The target is a DUF1353 domain-containing protein from Entomomonas.

Target sequence: MPFLNDLILKVIPNGTWQLAEPLTYDHPKYGLINVPSGFTTDLASIPRIAWRIVNPSTPGTRRPAVIHDYIYNHLTHRFGRKQADKIFYDALRECGTNYLLANSMYFAVRIGGKGSWQD

Starting antibody Fv, numbered sequentially along each chain: VH: QVQLQESGPGLVKPSETLSLTCTVSGYAIKRGDYFGWIRQPPGKGLEWIGSITGRGNAEYNPSLKTRVTISVDTSKNQFSLKLSSVTAADTAVYYCARWIYEDDDSESEPDEIREIWGQGTMVTVSS VL: QSALTQPPSASGSPGQSVTISCTGTSSGIGRFSYVSWYQQHPGKAPKLMIYEDSDRSSGVPDRFSGSKSGNTASLTVSGLQAEDEADYYCSSYDHNNLWVFGGGTKLTVL

Co-folded model of the target and the binder:
């Protein structure tokens, strides 16, 4: 499940991050998911309850977190929350997160992500 | 029960701005909601104009992007369309609509999409 | 000039099956996203029938089925009934998340 490019981020003065270039994920079931340049994030797509298991600096978690955050904020018409959280899991596995950790992070967003999803 | 209703002038002069409002009833607009404007010229197909989330994140059809603005006003439970510099080609039925996947908390069932359309309002561009 | 191409018309007799195609025509996409199908009766707003290629919207009878193979999606209406006479539109999202409709197919029940 390939990411087509690396994450290129620009530091904004208030401590948030902005995509300097688009990030594209090609999911075999759900198709292309493009996060445009200029999207801002604090990488908080990983719910804070998952931070007991992994911190946001863990290698291979940033691109999945950006995709997940973008879906939650911009693509609620294209994906349900369950689909968004599954895409997060699949992206984590693609980026080298082991099965047990990826499942733990999936479970964390299933429990803790509902408040961020504005149904 | 949730309902959407388009309102605005049915006749607009060329070069002026078409302005429509979609009023949402039976439901308070949430930040994660997704609303859109779609139009249909008489006897023709559907064309997506643009969309907006309840947070105010808008996207527009590139063919219209320089002329279109969509906004949401949660205090009035409304979202709106402005299309500037209209010509006869902008004569159409204009629909507002809402799309969202329903989150049912079941792990074994996919989320179901719910959509609601207004009944449409005809806008004629004529001198 | 739609990126999704549908035949302009289709017809069938009551009780027969009809298939309406929807083919991506944009270069450079590789693969289009999930396809949805809408039914529109004269003077009415469109109604979502199929989403995510093959999932029926709530209340849609199972004689409506959707599928996708390669760059072509299909809506099949089996057991045609008079009320199925309508315009049918496919829709999808391109890689920039832009919503696209096909040109529409007028289905006539003979």
């Amino acid at each position: 499940m390939p990411f087509l490019n690396d994450l290129i981020l620009k530091v904004i003065p208030n401590g948030t991050w902005q995509l300097a270039e688009p990030l594209t994920y090609d999911h075999p079931k759900y198709g292309l998911i493009n996060v445009p340049s200029g999207f801002t994030t604090d990488l908080a797509s990983i719910p804070r309850i998952a931070w007991r298991i992994v911190n946001p600096s863990t290698p291979g978690t940033r691109r999945p977190a950006v995709i997940h955050d973008y879906i939650y904020n911009h693509l609620t018409h294209r994906f349900g929350r369950k689909q968004a959280d599954k895409i997060f899991y699949d992206a984590l596995r693609e980026c080298g997160t082991n099965y047990l950790l990826a499942n733990s992070m999936y479970f964390a967003v299933r429990i803790g992500g509902k408040g961020s999803w504005q149904d | 029960q949730v309902q959407l209703q388009e309102s605005g002038p049915g006749l607009v002069k060329p070069s002026e701005t078409l302005s429509l409002t979609c009023t949402v009833s039976g439901y308070a607009i949430k930040r994660g909601d997704y609303f859109g404007w779609i139009r249909q010229p008489p006897g023709k197909g559907l064309e997506w104009i643009g969309s907006i989330t309840g947070r105010g994140n808008a996207e527009y059809n590139p063919s219209l992007k320089t002329r279109v603005t969509i906004s949401v006003d949660t205090s009035k439970n409304q979202f709106s369309l402005k299309l500037s510099s209209v010509t006869a080609a902008d004569t159409a039925v204009y629909y507002c609509a809402r799309w969202i996947y329903e989150d049912d908390d079941s792990e074994s069932e996919p989320d179901e999409i719910r959509e609601i359309w207004g009944q449409g309002t005809m806008v004629t561009v004529s001198s | 000039q739609s990126a999704l191409t549908q035949p302009p018309s289709a017809s069938g007799s009551p009780g027969q099956s009809v298939t309406i195609s929807c083919t991506g025509t944009s270069s450079g996409i590789g693969r289009f996203s999930y396809v949805s199908w809408y039914q529109q009766h004269p003077g009415k707003a469109p109604k979502l029938m199929i989403y995510e290629d093959s999932d029926r919207s709530s209340g849609v009878p199972d004689r409506f089925s959707g599928s996708k193979s390669g760059n072509t999606a299909s809506l099949t209406v089996s057991g045609l009934q008079a009320e199925d006479e309508a315009d049918y539109y496919c829709s999808s999202y391109d890689h920039n998340n832009l919503w696209v409709f096909g040109g529409g197919t007028k289905l006539t029940v003979l």

All structures and outcomes here are computed predictions, not laboratory measurements.

Problem 1. Heavy-chain G32 hydrogen-bonds through its backbone to target T76 and Q118, and light-chain H95 rests against target L32. What do the swaps G32N and H95I do to predicted binding?

Solution. Predicted binding is stronger, and this design becomes the parent, the base for the next step. Heavy-chain N32 keeps the T76 bond and trades the Q118 bond for packing against target W117 and Q118. Light-chain I95 touches target L32 and N34, while heavy-chain Y101 loses a bond to the target R78 backbone. Added packing may explain the gain, but neither swap is tested alone.

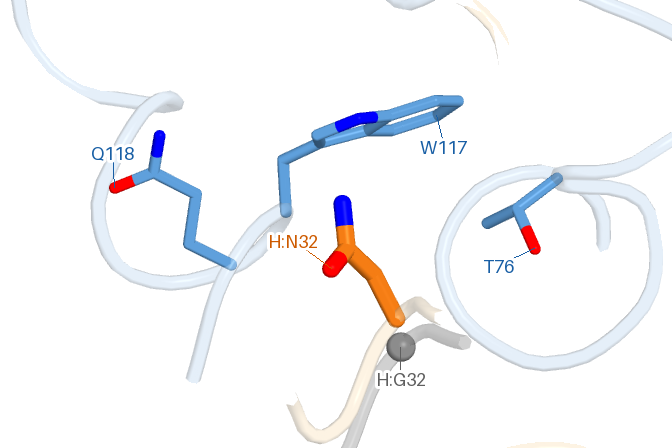
Heavy-chain G32N, with the old residue in gray, the new one in orange, and target T76, W117 and Q118 in blue. Throughout, dashed lines are the polar contacts of just the one model drawn; a bond that most other predictions lack is treated as absent in the text.

Problem 2. Heavy-chain W99 only grazes target H77. Light-chain Y34 lies against target Y30, and light-chain N97 touches target L75 and hydrogen-bonds to H77. How do W99R, Y34F and N97D fare together?

Solution. They strengthen predicted binding and are all kept. Heavy-chain R99 packs against target H77 and bonds to its backbone, while both light-chain positions keep their contacts. Heavy-chain Y101 regains its bond to target R78, and heavy-chain D104 gains a salt bridge to target K82. Arginine, a long hydrogen-bond donor suited to reaching a backbone carbonyl, is a plausible contributor.

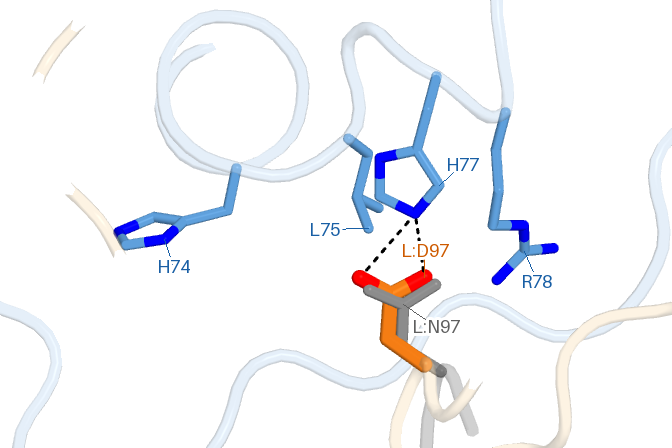
Light-chain N97D with target H74, L75, H77 and R78.

Problem 3. Heavy-chain S106 bonds through its backbone to target K82, whereas heavy-chain F35 and light-chain W99 have no lasting target contact. What follows from heavy-chain F35L and S106D with light-chain W99L?

Solution. Predicted binding is about the same, so the parent stays. Heavy-chain D106 keeps the backbone bond without adding a salt bridge, and neither leucine engages the target. Heavy-chain N32 loses its bond to target T76, and heavy-chain R99 its hold on target H77. The contacts do not explain why these losses are tolerated.

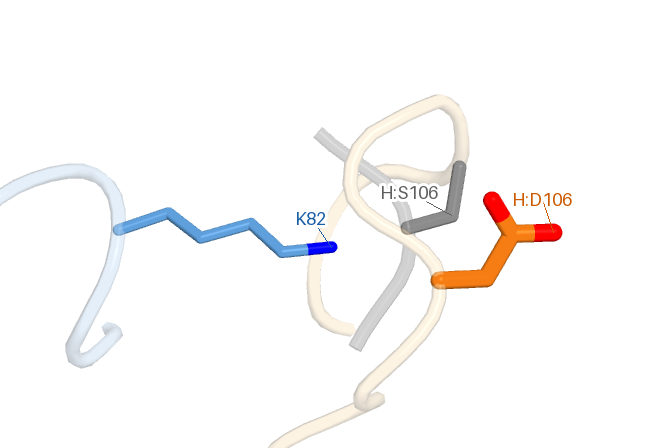
Heavy-chain S106D with target K82.

Problem 4. Heavy-chain D103 packs against target R81 and forms a salt bridge with it. Does D103E make a difference?

Solution. This swap alone gives stronger predicted binding and joins the parent. Heavy-chain E103 pairs with both R81 and R110 of the target and lies against K82. Its extra methylene probably lets the carboxylate reach further into this basic patch. That apparently outweighs the loss of the heavy-chain D104 salt bridge to target K82 and the heavy-chain E107 hydrogen bond to target Y106.

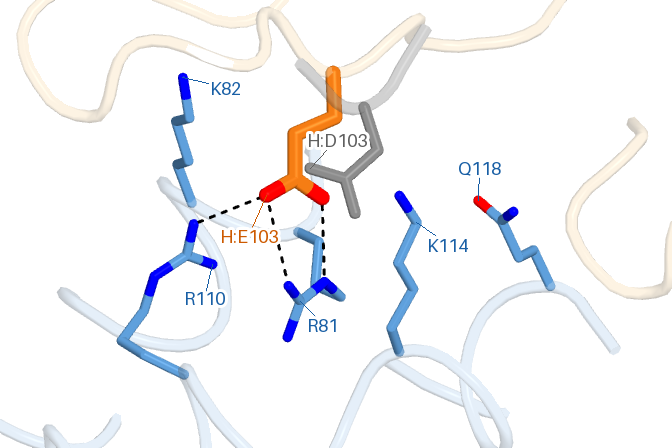
Heavy-chain D103E with target R81, K82, R110, K114 and Q118.

Problem 5. Heavy-chain R31 touches target Q118 and D119, sharing a backbone bond with Q118. Light-chain F32 has no stable contact, and light-chain S33 brushes target R78. What happens with heavy-chain R31K and light-chain F32L and S33N?

Solution. Little changes in predicted binding, and the swaps are dropped. Heavy-chain K31 adds a bond to the target D119 backbone. Light-chain N33 bonds to target R78 and the backbone of target L32, which light-chain I29 now touches. The new polar bonds may only repay the cost of displacing water.

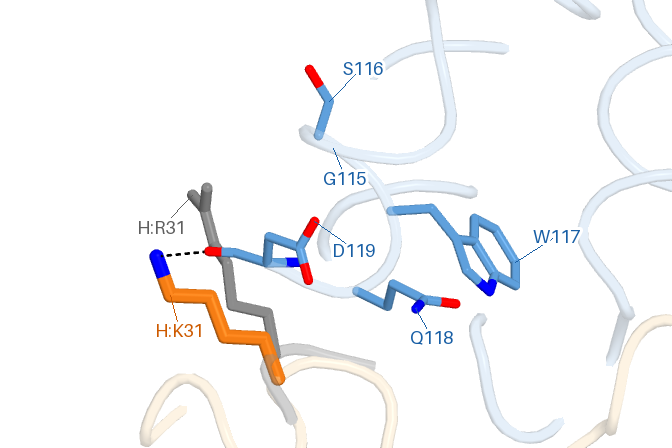
Heavy-chain R31K with target G115 through D119.

Problem 6. Heavy-chain R99 packs against target H77 and bonds to its backbone, and heavy-chain E107 forms a salt bridge with target R110. What is the effect of R99K with E107N?

Solution. Predicted binding is weaker, and the parent stands. Heavy-chain K99 still touches target H77 but lacks the hydrogen bond, while neutral N107 merely skims target K82 and R110. Either loss could be responsible. Lysine preserves arginine's charge, but apparently not its bonding geometry.

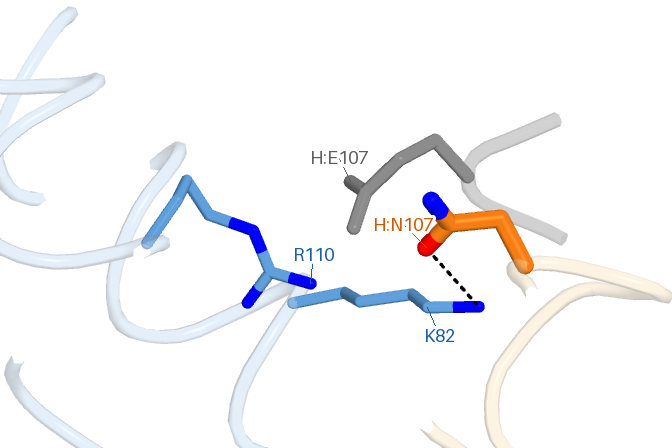
Heavy-chain E107N with target K82 and R110.

Problem 7. Heavy-chain A58 makes no consistent contact with the target. How does A58P fare?

Solution. The swap leaves predicted binding essentially unchanged and is not kept. Proline makes no lasting contact either, and the loop seems to accept its rigid backbone without benefit.

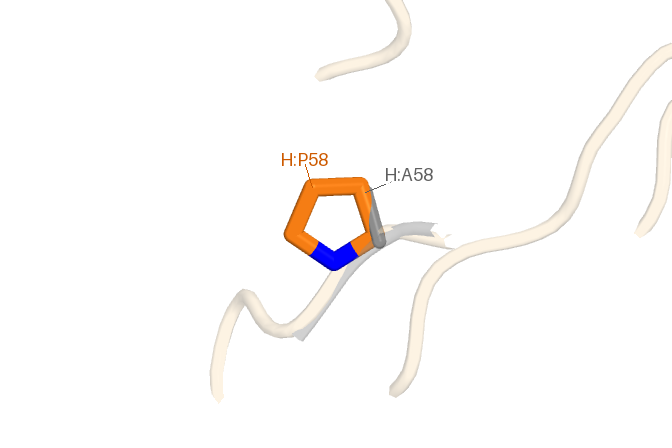
Heavy-chain A58P, with no target residue near enough to be drawn.

Problem 8. Heavy-chain Y101 lies along target H77, R78, F79 and G80 and bonds to the R78 backbone. Light-chain Y93 rests on target H77 and R78. What do Y101M and Y93V do?

Solution. Predicted binding becomes far weaker, so both tyrosines stay. Heavy-chain M101 touches only target F79 and G80, and light-chain V93 scarcely reaches target R78. Broad aromatic rings probably cover this loop in a way that flexible methionine and short valine cannot, though each swap's share of the loss is unknown.

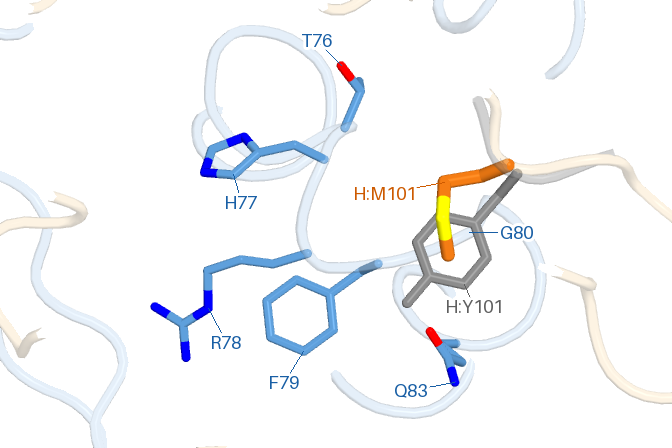
Heavy-chain Y101M with target T76 through G80 and Q83.

Problem 9. In the heavy chain, R31 contacts target Q118 and D119, R99 holds target H77, and E107 pairs with target R110. What comes of R31K, R99W and E107D?

Solution. The result is much weaker predicted binding, and none is kept. Heavy-chain W99 has no stable contact, and heavy-chain Y101 also leaves target H77. Heavy-chain D107 retains the salt bridge and K31 still engages target Q118 and D119, while heavy-chain D111 gains a salt bridge to target K82. The loosened grip on H77 is thus the likeliest cause, though it is not isolated.

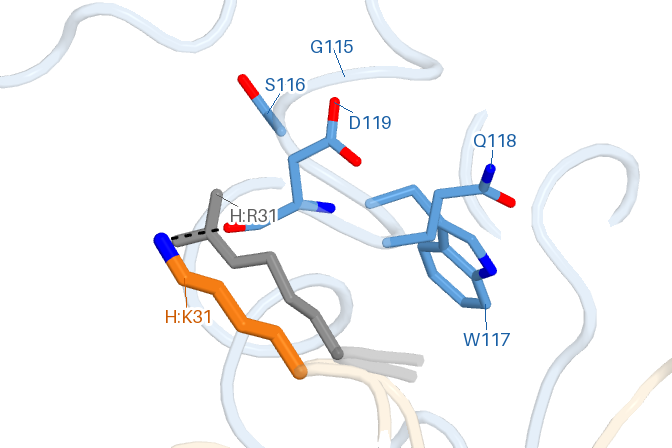
Heavy-chain R31K beside target G115, S116, W117, Q118 and D119.

Problem 10. Heavy-chain Y34 packs against target H77, and heavy-chain R31 against target Q118 and D119. Where does a step combining R31K and Y34H lead?

Solution. Predicted binding holds about level, and the parent is retained. Heavy-chain H34 adds a hydrogen bond to target H77, and K31 now contacts only target D119. Heavy-chain N32 gives up packing on target T76, W117 and Q118 for contacts with Y72, N73 and S116. These gains and losses may cancel.

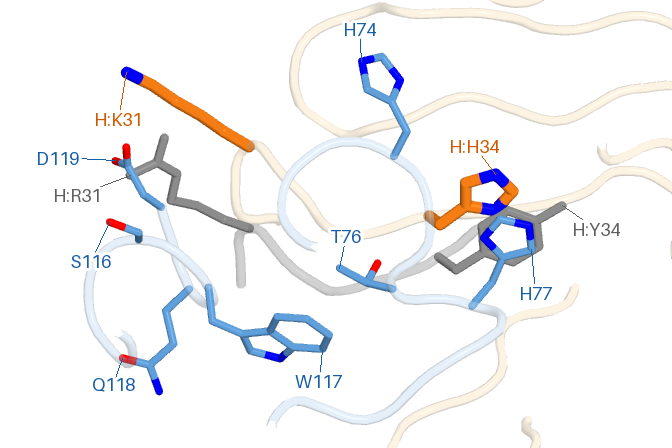
Heavy-chain R31K and Y34H with target H74, T76, H77 and S116 through D119.

Problem 11. Heavy-chain N32 bonds through its backbone to target T76 and nestles against T76, W117 and Q118. The heavy-chain D104 backbone bonds to target K82. How do N32F and D104Q compare with the parent?

Solution. They weaken predicted binding and are discarded. Both positions keep their contacts, and heavy-chain F32 even adds a backbone bond with target W117, so the contacts offer no explanation. The ring's bulk or the loss of negative charge near target K82 might be the cost.

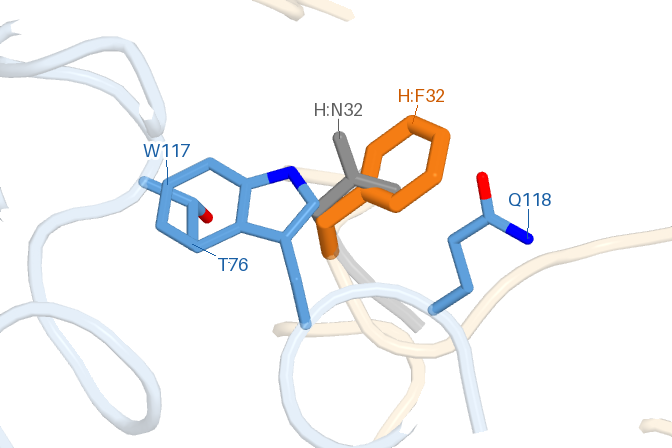
Heavy-chain N32F with target T76, W117 and Q118.

Problem 12. Heavy-chain E59 and I113 have no persistent target contact, while heavy-chain R31 touches target Q118 and D119. What results from R31K, E59L and I113L?

Solution. Predicted binding is stronger, making this the new parent. In the heavy chain, K31 touches only target D119, L59 makes no steady contact, and L113 grazes target H77. Heavy-chain I100 gains packing against target T76, and heavy-chain N57 loses a bond to the target N73 backbone. A subtle settling of the loop carrying I100 is possible, but the contacts single out no swap.

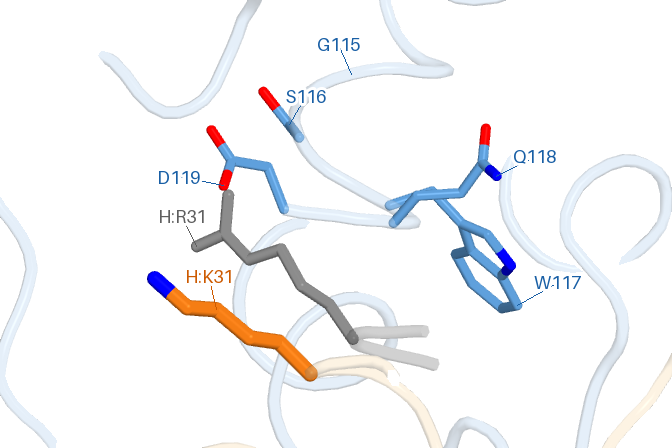
Heavy-chain R31K alongside target G115 through D119.

Problem 13. Heavy-chain R99 packs against and bonds to target H77, and light-chain I95 sits on target L32 and N34. What do R99L and I95Q bring?

Solution. Predicted binding is far weaker, and the parent stays. The variant has no reliably modelled position on the target, so its contacts cannot be read. Leucine's side chain cannot donate arginine's hydrogen bond, and glutamine is less hydrophobic than isoleucine. Either difference could matter.

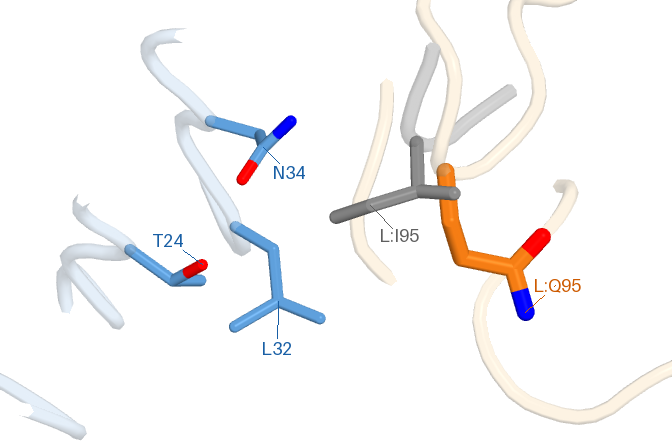
Light-chain I95Q, overlaid on the parent's pose, with target T24, L32 and N34.

Problem 14. The heavy-chain E109 backbone bonds to target K82, and light-chain N96 brushes target N34. Light-chain D97 touches target L75, bonds to H77 and by now forms a salt bridge with R78. How do E109Y, N96S and D97L fare?

Solution. These swaps greatly weaken predicted binding and are not adopted. Light-chain L97 keeps only the target L75 contact, light-chain S96 has no steady partner, and light-chain Y93 slips off target R78. Heavy-chain Y109 retains its backbone bond, and heavy-chain K30 and K31 gain contacts at target Q118 and D119. Losing the polar links to H77 and R78 probably hurts, as might removing an acid near K82.

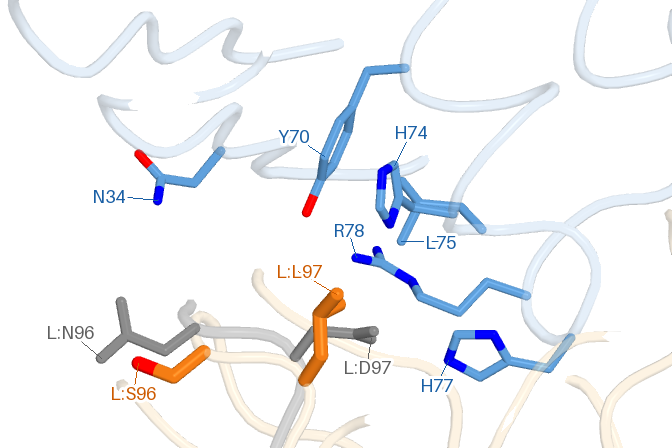
Light-chain D97L and N96S with target N34, Y70, H74, L75, H77 and R78.

The best design comes from step 12, with far stronger predicted binding than the start. It carries heavy-chain R31K, G32N, E59L, W99R, D103E and I113L, and light-chain Y34F, H95I and N97D.

Final sequence: VH: QVQLQESGPGLVKPSETLSLTCTVSGYAIKKNDYFGWIRQPPGKGLEWIGSITGRGNALYNPSLKTRVTISVDTSKNQFSLKLSSVTAADTAVYYCARRIYEEDDSESEPDELREIWGQGTMVTVSS VL: QSALTQPPSASGSPGQSVTISCTGTSSGIGRFSFVSWYQQHPGKAPKLMIYEDSDRSSGVPDRFSGSKSGNTASLTVSGLQAEDEADYYCSSYDINDLWVFGGGTKLTVL

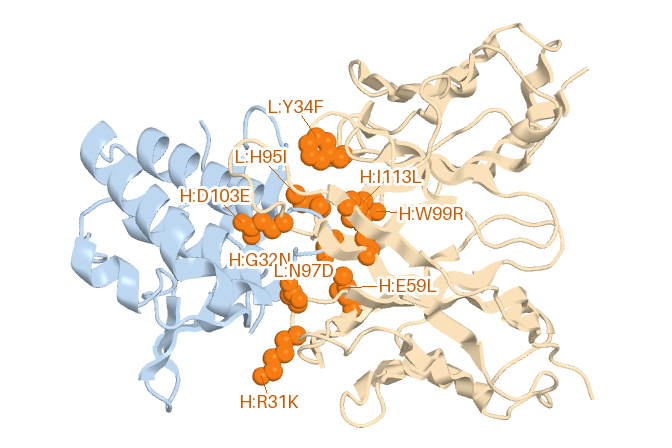
The final complex, with the target in pale blue, the binder in pale orange, and side chains that differ from the start as orange spheres.

The predictions favor a binder that encloses the target loop from L75 to G80, especially H77 and R78. That means arginine at heavy-chain 99 to reach the backbone, tyrosines at heavy-chain 101 and light-chain 93 for broad packing, and aspartate at light-chain 97 for polar pairing. The target's basic patch of R81, K82 and R110 favors acids, most clearly glutamate at heavy-chain 103, the only gain traced to a single swap. At the edges, the favored designs place heavy-chain N32 against target W117 and Q118, and hydrophobic light-chain I95 against target L32.

The predictions argue against replacing heavy-chain R99, shrinking those tyrosines, neutralizing interface acids, or putting a bulky ring at heavy-chain 32, although each warning comes from combined swaps. Extra hydrogen bonds alone do not reliably strengthen predicted binding.